# Side chains at the interface of a minibinder and pmp20

The target was peroxisomal membrane associated protein 20 (pmp20) from Schizosaccharomyces pombe: MVAVGSTLPKVTLWENKPEEVVEFPSQGKFIIVGVPGAFTPPCSSQVPGYIANEKQFAAKGISGIYVVAVNDVFVTKAWKKSFDGGEQSGVHFVADWNGEFTKAFDAGFDASGLLGPLRSKRYAAVVENGKVVKVFIENEVTDVDISSADKVLSSL

The starting design was a minibinder of 114 residues: MRIYIEVEITDPKTGEVATHFFNLKSPERLEELLKESMQRIKKRGVDKITVIVRADDPEKARELAELIVRIFKELGFTNIRVEIRGNEIVVLAELGSDPEELIRKAEELVRKAE

Folding the sequences together gives this model.
């Protein structure tokens, strides 16, 4: 389980192309959205809410939204483009291809029955000044409930 | 059945508040989840925890309150206070406080009242 009050793991993540690394802000507030896998129906039902509410999140002081999946960067880039408004969205689609961020964040589960050996649980984390201040963890990885954009936004 | 859980943790060094939010569809996993969560939190030196539980059935809320209190006691939390408002339970707990120290602090506060 991801622990509130902890700092983020210092593990490399990628977006857009294989050599483009993600730099999380050291100051301010941002959101990490962990998902079990790009293109899967529950993950694809969750993400539009974050894209649609970018301005509402910004009004609450959220400087960025980072959707993290244990997939390679080619998959996450294609996934972003698959959404209406995805290509123009400021939402980051982040590749944790080796699962090291997910393991270090204690957010992994064994998805061998469906997706592969290591995948991310479904969660949302609000990070403020480098520390995790809120974590929303779905009991069932297939549910989109407390980690939905609406629920996270209403808590801010 | 829907069970929504908020676990609010105050860092004793900085006073910063951080919150975990969980949902459950059944009580079978509640004990396991709380024990795992609370033990990790306890190892970090946290001494105050507020747990808010919302259930869709007041009878189940009372059962959940009893379970949460039992778990907190097993983990060494003391000064457990429970407030039930319909289907909402607020459980406040402090880790391992010395009862004599708490009594002494309470007596000191009464003496200073004027």
């Amino acid at each position: 389980m991801v622990a509130v009050g902890s700092t983020l793991p210092k593990v490399t993540l990628w977006e857009n192309k294989p050599e483009e690394v993600v730099e999380f802000p050291s100051q301010g507030k941002f959101i990490i959205v962990g998902v079990p896998g790009a293109f899967t129906p529950p993950c694809s039902s969750q993400v539009p809410g974050y894209i649609a509410n970018e301005k509402q999140f910004a009004a609450k002081g959220i400087s960025g939204i980072y959707v993290v999946a244990v997939n390679d960067v080619f998959v996450t880039k294609a996934w972003k483009k698959s959404f209406d408004g995805g290509e123009q969205s400021g939402v980051h689609f982040v590749a944790d291809w080796n699962g090291e961020f997910t393991k270090a964040f204690d957010a992994g589960f064994d998805a061998s029955g469906l997706l592969g050996p290591l995948r991310s649980k479904r969660y949302a984390a609000v990070v403020e000044n480098g520390k995790v201040v809120k974590v929303f963890i779905e009991n069932e990885v297939t549910d989109v409930d407390i980690s939905s954009a609406d629920k996270v936004l209403s808590s801010l | 059945m829907r069970i929504y859980i908020e676990v609010e943790i105050t860092d004793p060094k900085t006073g910063e508040v951080a919150t975990h939010f969980f949902n459950l569809k059944s009580p079978e996993r509640l004990e396991e989840l709380l024990k795992e969560s609370m033990q990790r939190i306890k190892k970090r030196g946290v001494d105050k925890i507020t747990v808010i539980v919302r259930a869709d059935d007041p009878e189940k809320a009372r059962e959940l309150a009893e379970l949460i209190v039992r778990i907190f006691k097993e983990l060494g939390f003391t000064n457990i206070r429970v407030e039930i408002r319909g289907n909402e339970i607020v459980v406040l707990a402090e880790l391992g406080s010395d009862p004599e120290e708490l009594i002494r602090k309470a007596e000191e506060l009464v003496r200073k009242a004027e």

All structures were predicted, and the effect of each mutation was inferred from those predictions rather than measured.

The site centred on a target strand running from K131 to I137. The binder's second strand paired with it, with binder T19 and F21 making backbone hydrogen bonds to target V133, V135 and I137. Side chains alternate along a strand, so binder A18, H20 and F22 lay on the face nearer the target's N-terminal loop, M1 to G5, while binder F21 rested on target K134 and F136 on the other face. Further along, binder N23 met an acidic target loop containing E138, E140, D143 and D145.

Each mutant was compared with the reference, meaning the best design up to that point, beginning with the starting design.

## 1. N23Y

Where N23Y was made, the binder's predicted affinity fell steeply. Binder N23 had hydrogen-bonded to target E138, D145 and the backbone of N139, while resting against I146. With tyrosine there, the binder could not be placed on the target with confidence. A compact amide can both donate and accept hydrogen bonds, and a bulky ring probably could not reproduce that arrangement. N23 was retained.

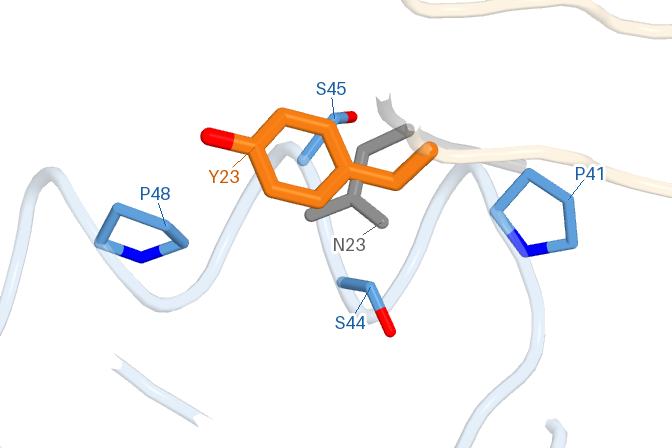
N23Y, with the old binder laid onto the new pose, showing the old side chain in gray, the new one in orange and target P41, S44, S45 and P48 in blue. In every panel, a dashed line is a polar contact in that particular model; only those that persist from model to model count as bonds in the text.

## 2. A18N

When A18N was introduced into the reference, predicted binding declined sharply. Binder A18, in the pairing strand, had nestled against target V4 and V133, and the mutant had no reliable binding geometry. A likely reason was the cost of stripping water from an amide beside valine side chains, which offer no hydrogen bonds in return. The reference stayed unchanged.

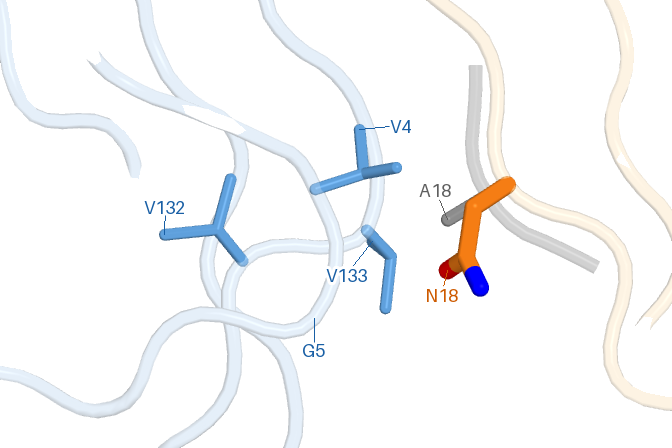
A18N beside target V4, G5, V132 and V133.

## 3. A18W

The modelled interaction between the target and the A18W mutant benefited. Tryptophan kept alanine's contacts with target V4 and V133 and extended to G5. The position evidently had room for a large ring, which suggested that asparagine's difficulty had been its polarity. This mutant became the reference.

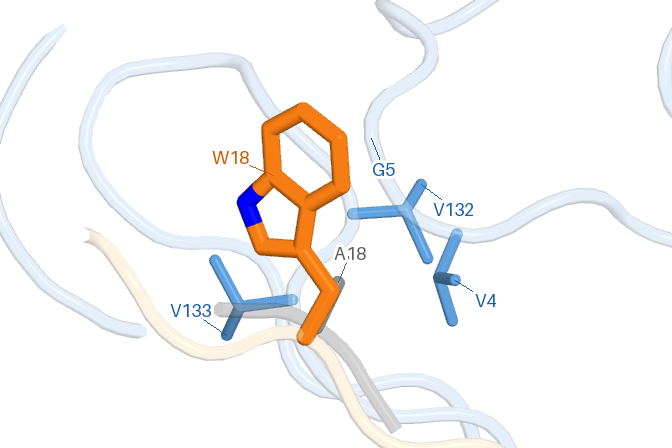
A18W with target V4, G5, V132 and V133.

## 4. I9K and L24I

Where I9K and L24I were made together, computed affinity dropped heavily. Binder I9, in the first strand, had only grazed target V4, and binder L24, at the end of the second, had only grazed target N139. Such slight contacts did not explain why the mutant lacked a dependable pose. A charged lysine may have disturbed the binder's own hydrophobic packing, but neither mutation was tested alone. Both were dropped.

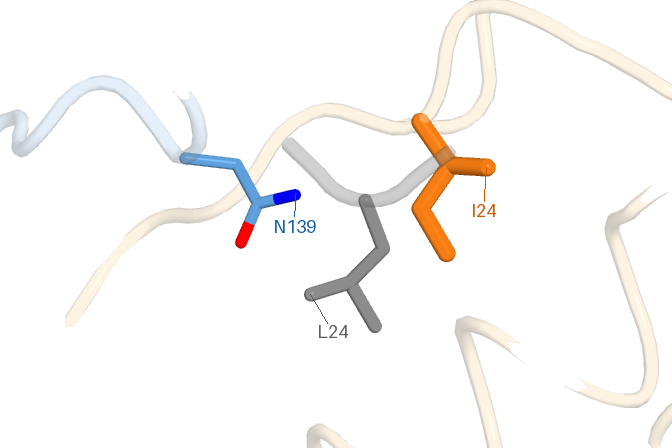
L24I near target N139.

## 5. L24V and K25D

When L24V and K25D entered the reference, predicted binding improved. Binder V24 brushed target N139 much as leucine had. In the adjoining loop, binder K25 had lain against target E140 and formed a salt bridge with D143, whereas aspartate put a negative charge near both, which would ordinarily be unfavorable.

Elsewhere, binder R2 gained a salt bridge to target D143, and binder H20 lost its hydrogen bond to the backbone of target V2. The new bridge may have compensated, but the contacts gave no clear explanation, and neither mutation could be credited alone. Both were carried forward.

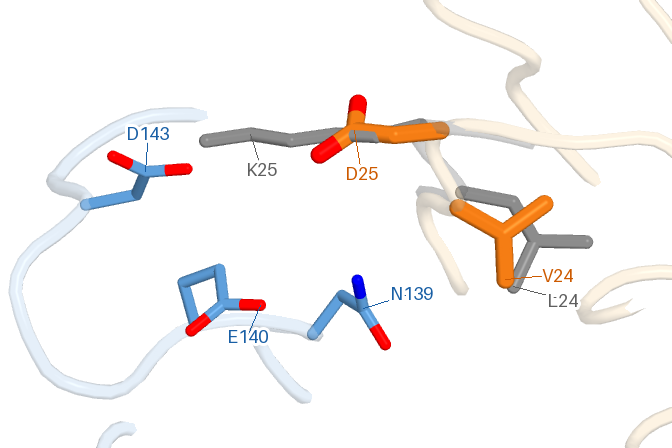
L24V and K25D with target N139, E140 and D143.

## 6. F21V

The predicted interaction between the target and the F21V mutant was essentially unaffected. Valine kept the backbone hydrogen bonds to target V135 and I137 and still touched F136. It gave up target K134, which binder T19 now contacted. Binder H20 also shifted its backbone partner from target V4 to V2, and binder R40 gained contact with target M1. Strand pairing seemed to matter more here than the aromatic ring. With no clear gain, the reference kept F21.

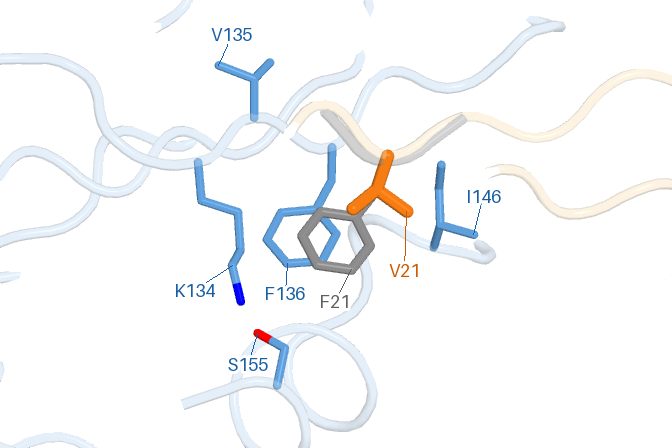
F21V with target K134, V135, F136, I146 and S155.

## 7. H20F

Where H20F was made, the binder's expected affinity fell. Binder H20 had sat among target M1, A3, V4 and V135 and hydrogen-bonded to the backbone of V4. Phenylalanine touched only M1 and V4, and its ring had no polar group to offer the target's backbone. The lost bond, the reduced packing or both probably accounted for the decline. The mutation was set aside.

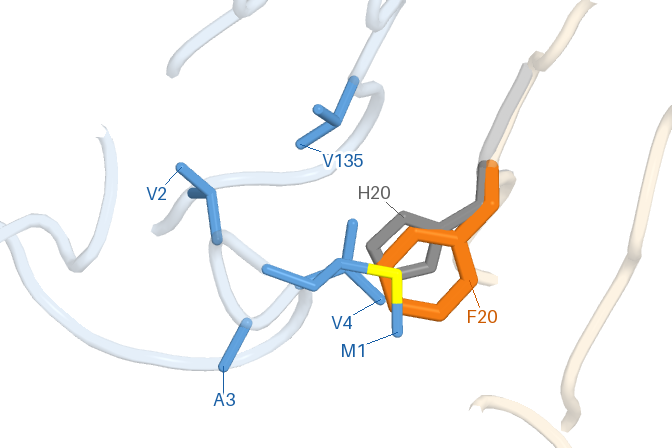
H20F beside target M1, V2, A3, V4 and V135.

## 8. E16Y

When E16Y was introduced, modelled binding declined severely. Binder E16, early in the pairing strand, had formed a salt bridge with target K131, and the mutant's placement on the target was uncertain. A neutral tyrosine could not preserve the charge pair, although its bulk may also have contributed. E16 stayed.

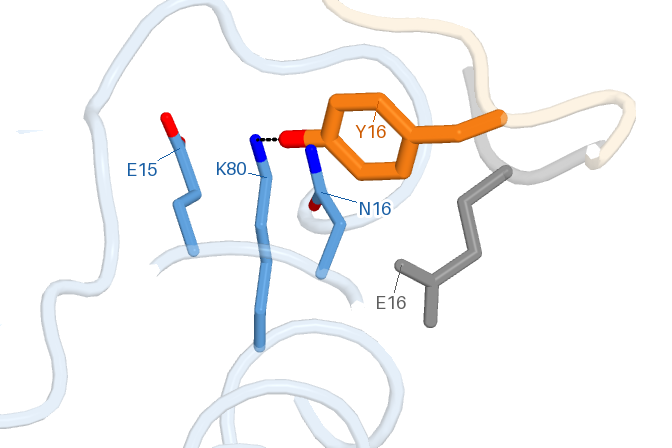
E16Y, with the old binder laid onto the new pose and target E15, N16 and K80 drawn.

## 9. H20Y

The computed interaction between the target and the H20Y mutant strengthened. Tyrosine kept histidine's contacts with target M1, A3, V4 and V135, and hydrogen-bonded to the backbone of V2 as well as V4. Binder F21 also gained contact with target I146 and S155, and binder D25 gained a hydrogen bond to target N139.

Tyrosine differs from phenylalanine only by a hydroxyl, so the contrast with H20F suggested that this position favored a ring able to bond to the loop's backbone. Y20 joined the reference.

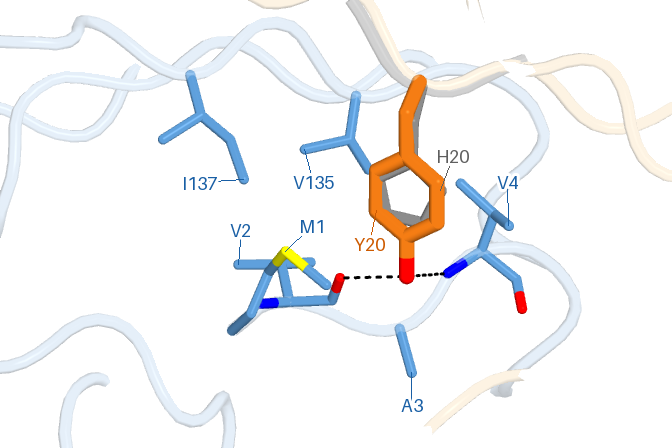
H20Y with target M1 to V4, V135 and I137.

## 10. W18Y and R44W

Where W18Y and R44W were combined, predicted affinity was roughly preserved. Binder Y18 still covered target V4, G5 and V133, exchanging K131 for V132. In the first helix, binder W44 lay against target V4 and G5 but lacked arginine's hydrogen bond to the V4 backbone. Contact with target A3 passed from binder Y20 to R40, and binder R2 lost its bridge to target D143. The mutations may each have been neutral or may have offset one another. Neither was kept.

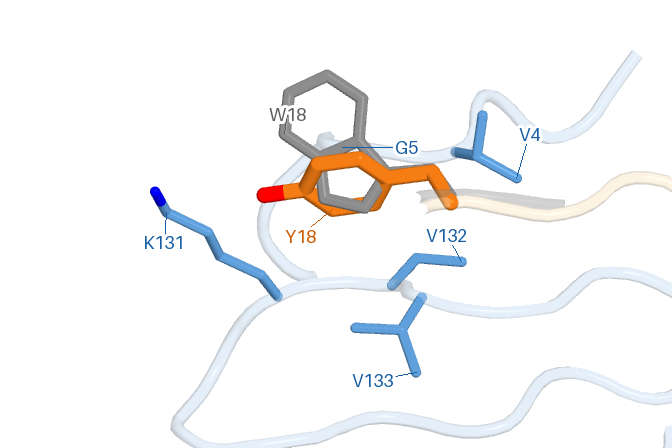
W18Y with target V4, G5, K131, V132 and V133.

## 11. R2K and S37V

When R2K and S37V were introduced, computed binding held about steady. Binder R2 had formed salt bridges with target D143 and D145, while lysine scarcely reached D145. In the first helix, binder V37 touched target M1 as serine had, and binder E36 gained a hydrogen bond to the M1 backbone. The arginine bridges were perhaps dispensable, or their loss was balanced near M1. The reference remained as it was.

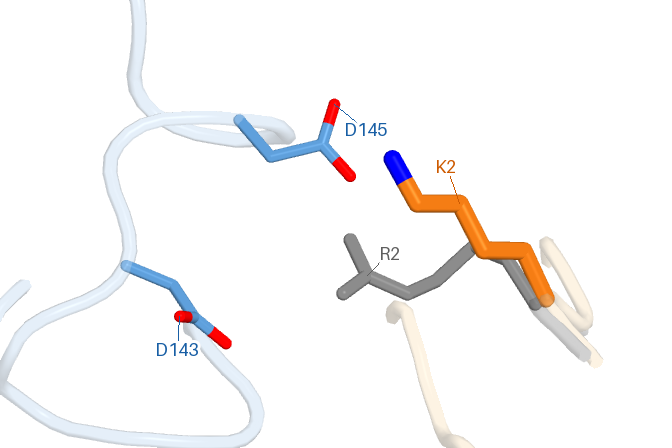
R2K near target D143 and D145.

## 12. T19V and S37L

The predicted interaction between the target and the mutant carrying T19V and S37L benefited. Binder V19 kept threonine's backbone hydrogen bonds to target V133 and V135, and binder L37 made less contact with target M1 than serine had. Binder Y20 and R44 lost their packing against target A3 and G5, respectively.

These contacts did not explain the gain. Valine suits strands and leucine suits helices, so the binder's own fold may have been steadied, though their separate effects were unknown. Both mutations were carried forward.

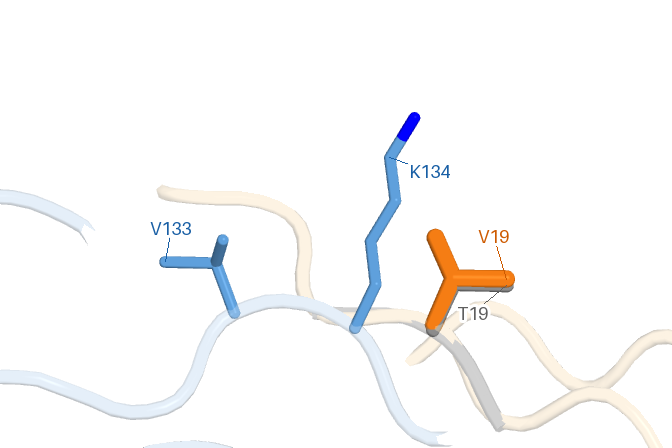
T19V beside target V133 and K134.

## 13. F22V

Where F22V was made, modelled affinity decreased. Binder F22 had pressed against target M1 and I137, whereas valine only skimmed I137 and I146. Among other shifts, binder Y20 gained contact with target A3 but lost contact with V135 and its hydrogen bond to the V2 backbone. The large ring probably filled space that valine could not, and may have supported Y20 on the same face of the strand. F22 was retained.

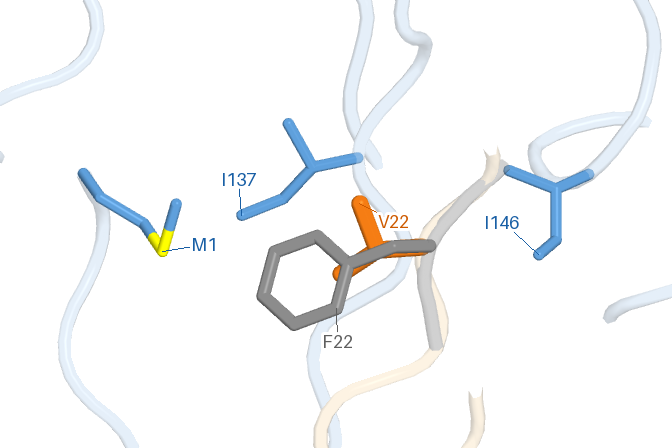
F22V with target M1, I137 and I146.

## 14. W18N

When W18N was introduced into the reference, predicted binding declined. Asparagine touched target V4 and V133 but lost tryptophan's reach to G5 and K131, and binder E16 lost its salt bridge to target K131. This again suggested that a small polar residue suited the patch poorly. Unlike A18N, this mutant kept a defined pose, perhaps because of the mutations adopted in between. W18 stayed.

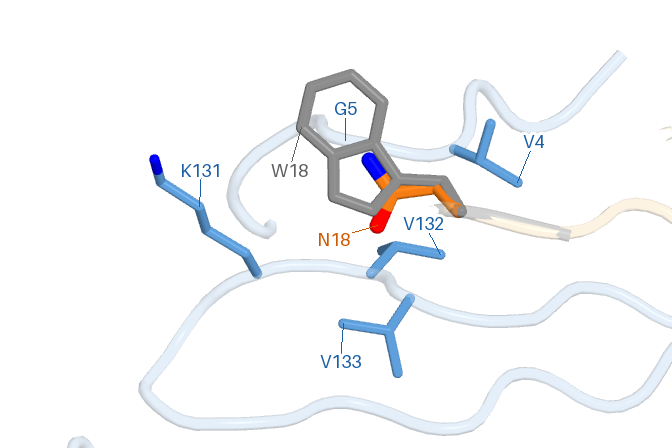
W18N with target V4, G5, K131, V132 and V133.

## The final design and what the target favored

Mutant 12 ranked highest, with predicted binding far better than that of the starting design. It carried A18W, T19V, H20Y, L24V, K25D and S37L.

Its sequence was: MRIYIEVEITDPKTGEVWVYFFNVDSPERLEELLKELMQRIKKRGVDKITVIVRADDPEKARELAELIVRIFKELGFTNIRVEIRGNEIVVLAELGSDPEELIRKAEELVRKAE

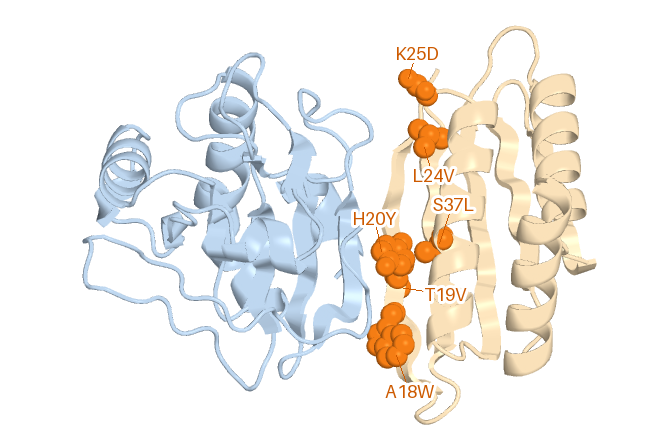
The whole final complex, with the target in pale blue, the binder in pale orange and the side chains that differ from the start as orange spheres.

The predictions favored a binder strand paired through the backbone of positions 19 and 21 with target V133, V135 and I137. On the face toward the target's N-terminal loop, they favored large rings: tryptophan at binder position 18 over target V4 and V133, tyrosine at 20 to hydrogen-bond to the loop's backbone, and phenylalanine at 22 against target M1 and I137. At the strand's ends they favored polar partners, with binder E16 beside target K131 and binder N23 bonded into the acidic loop.

Binder position 21 tolerated the smaller valine. Binder V24 with D25, and V19 with L37, were favored as pairs, with no evidence on their individual effects. The changes to avoid in the binder, according to the predictions, were asparagine at 18, a ring with no polar group at 20, a side chain as small as valine at 22, tyrosine at 16 or 23, and the combination of I9K with L24I.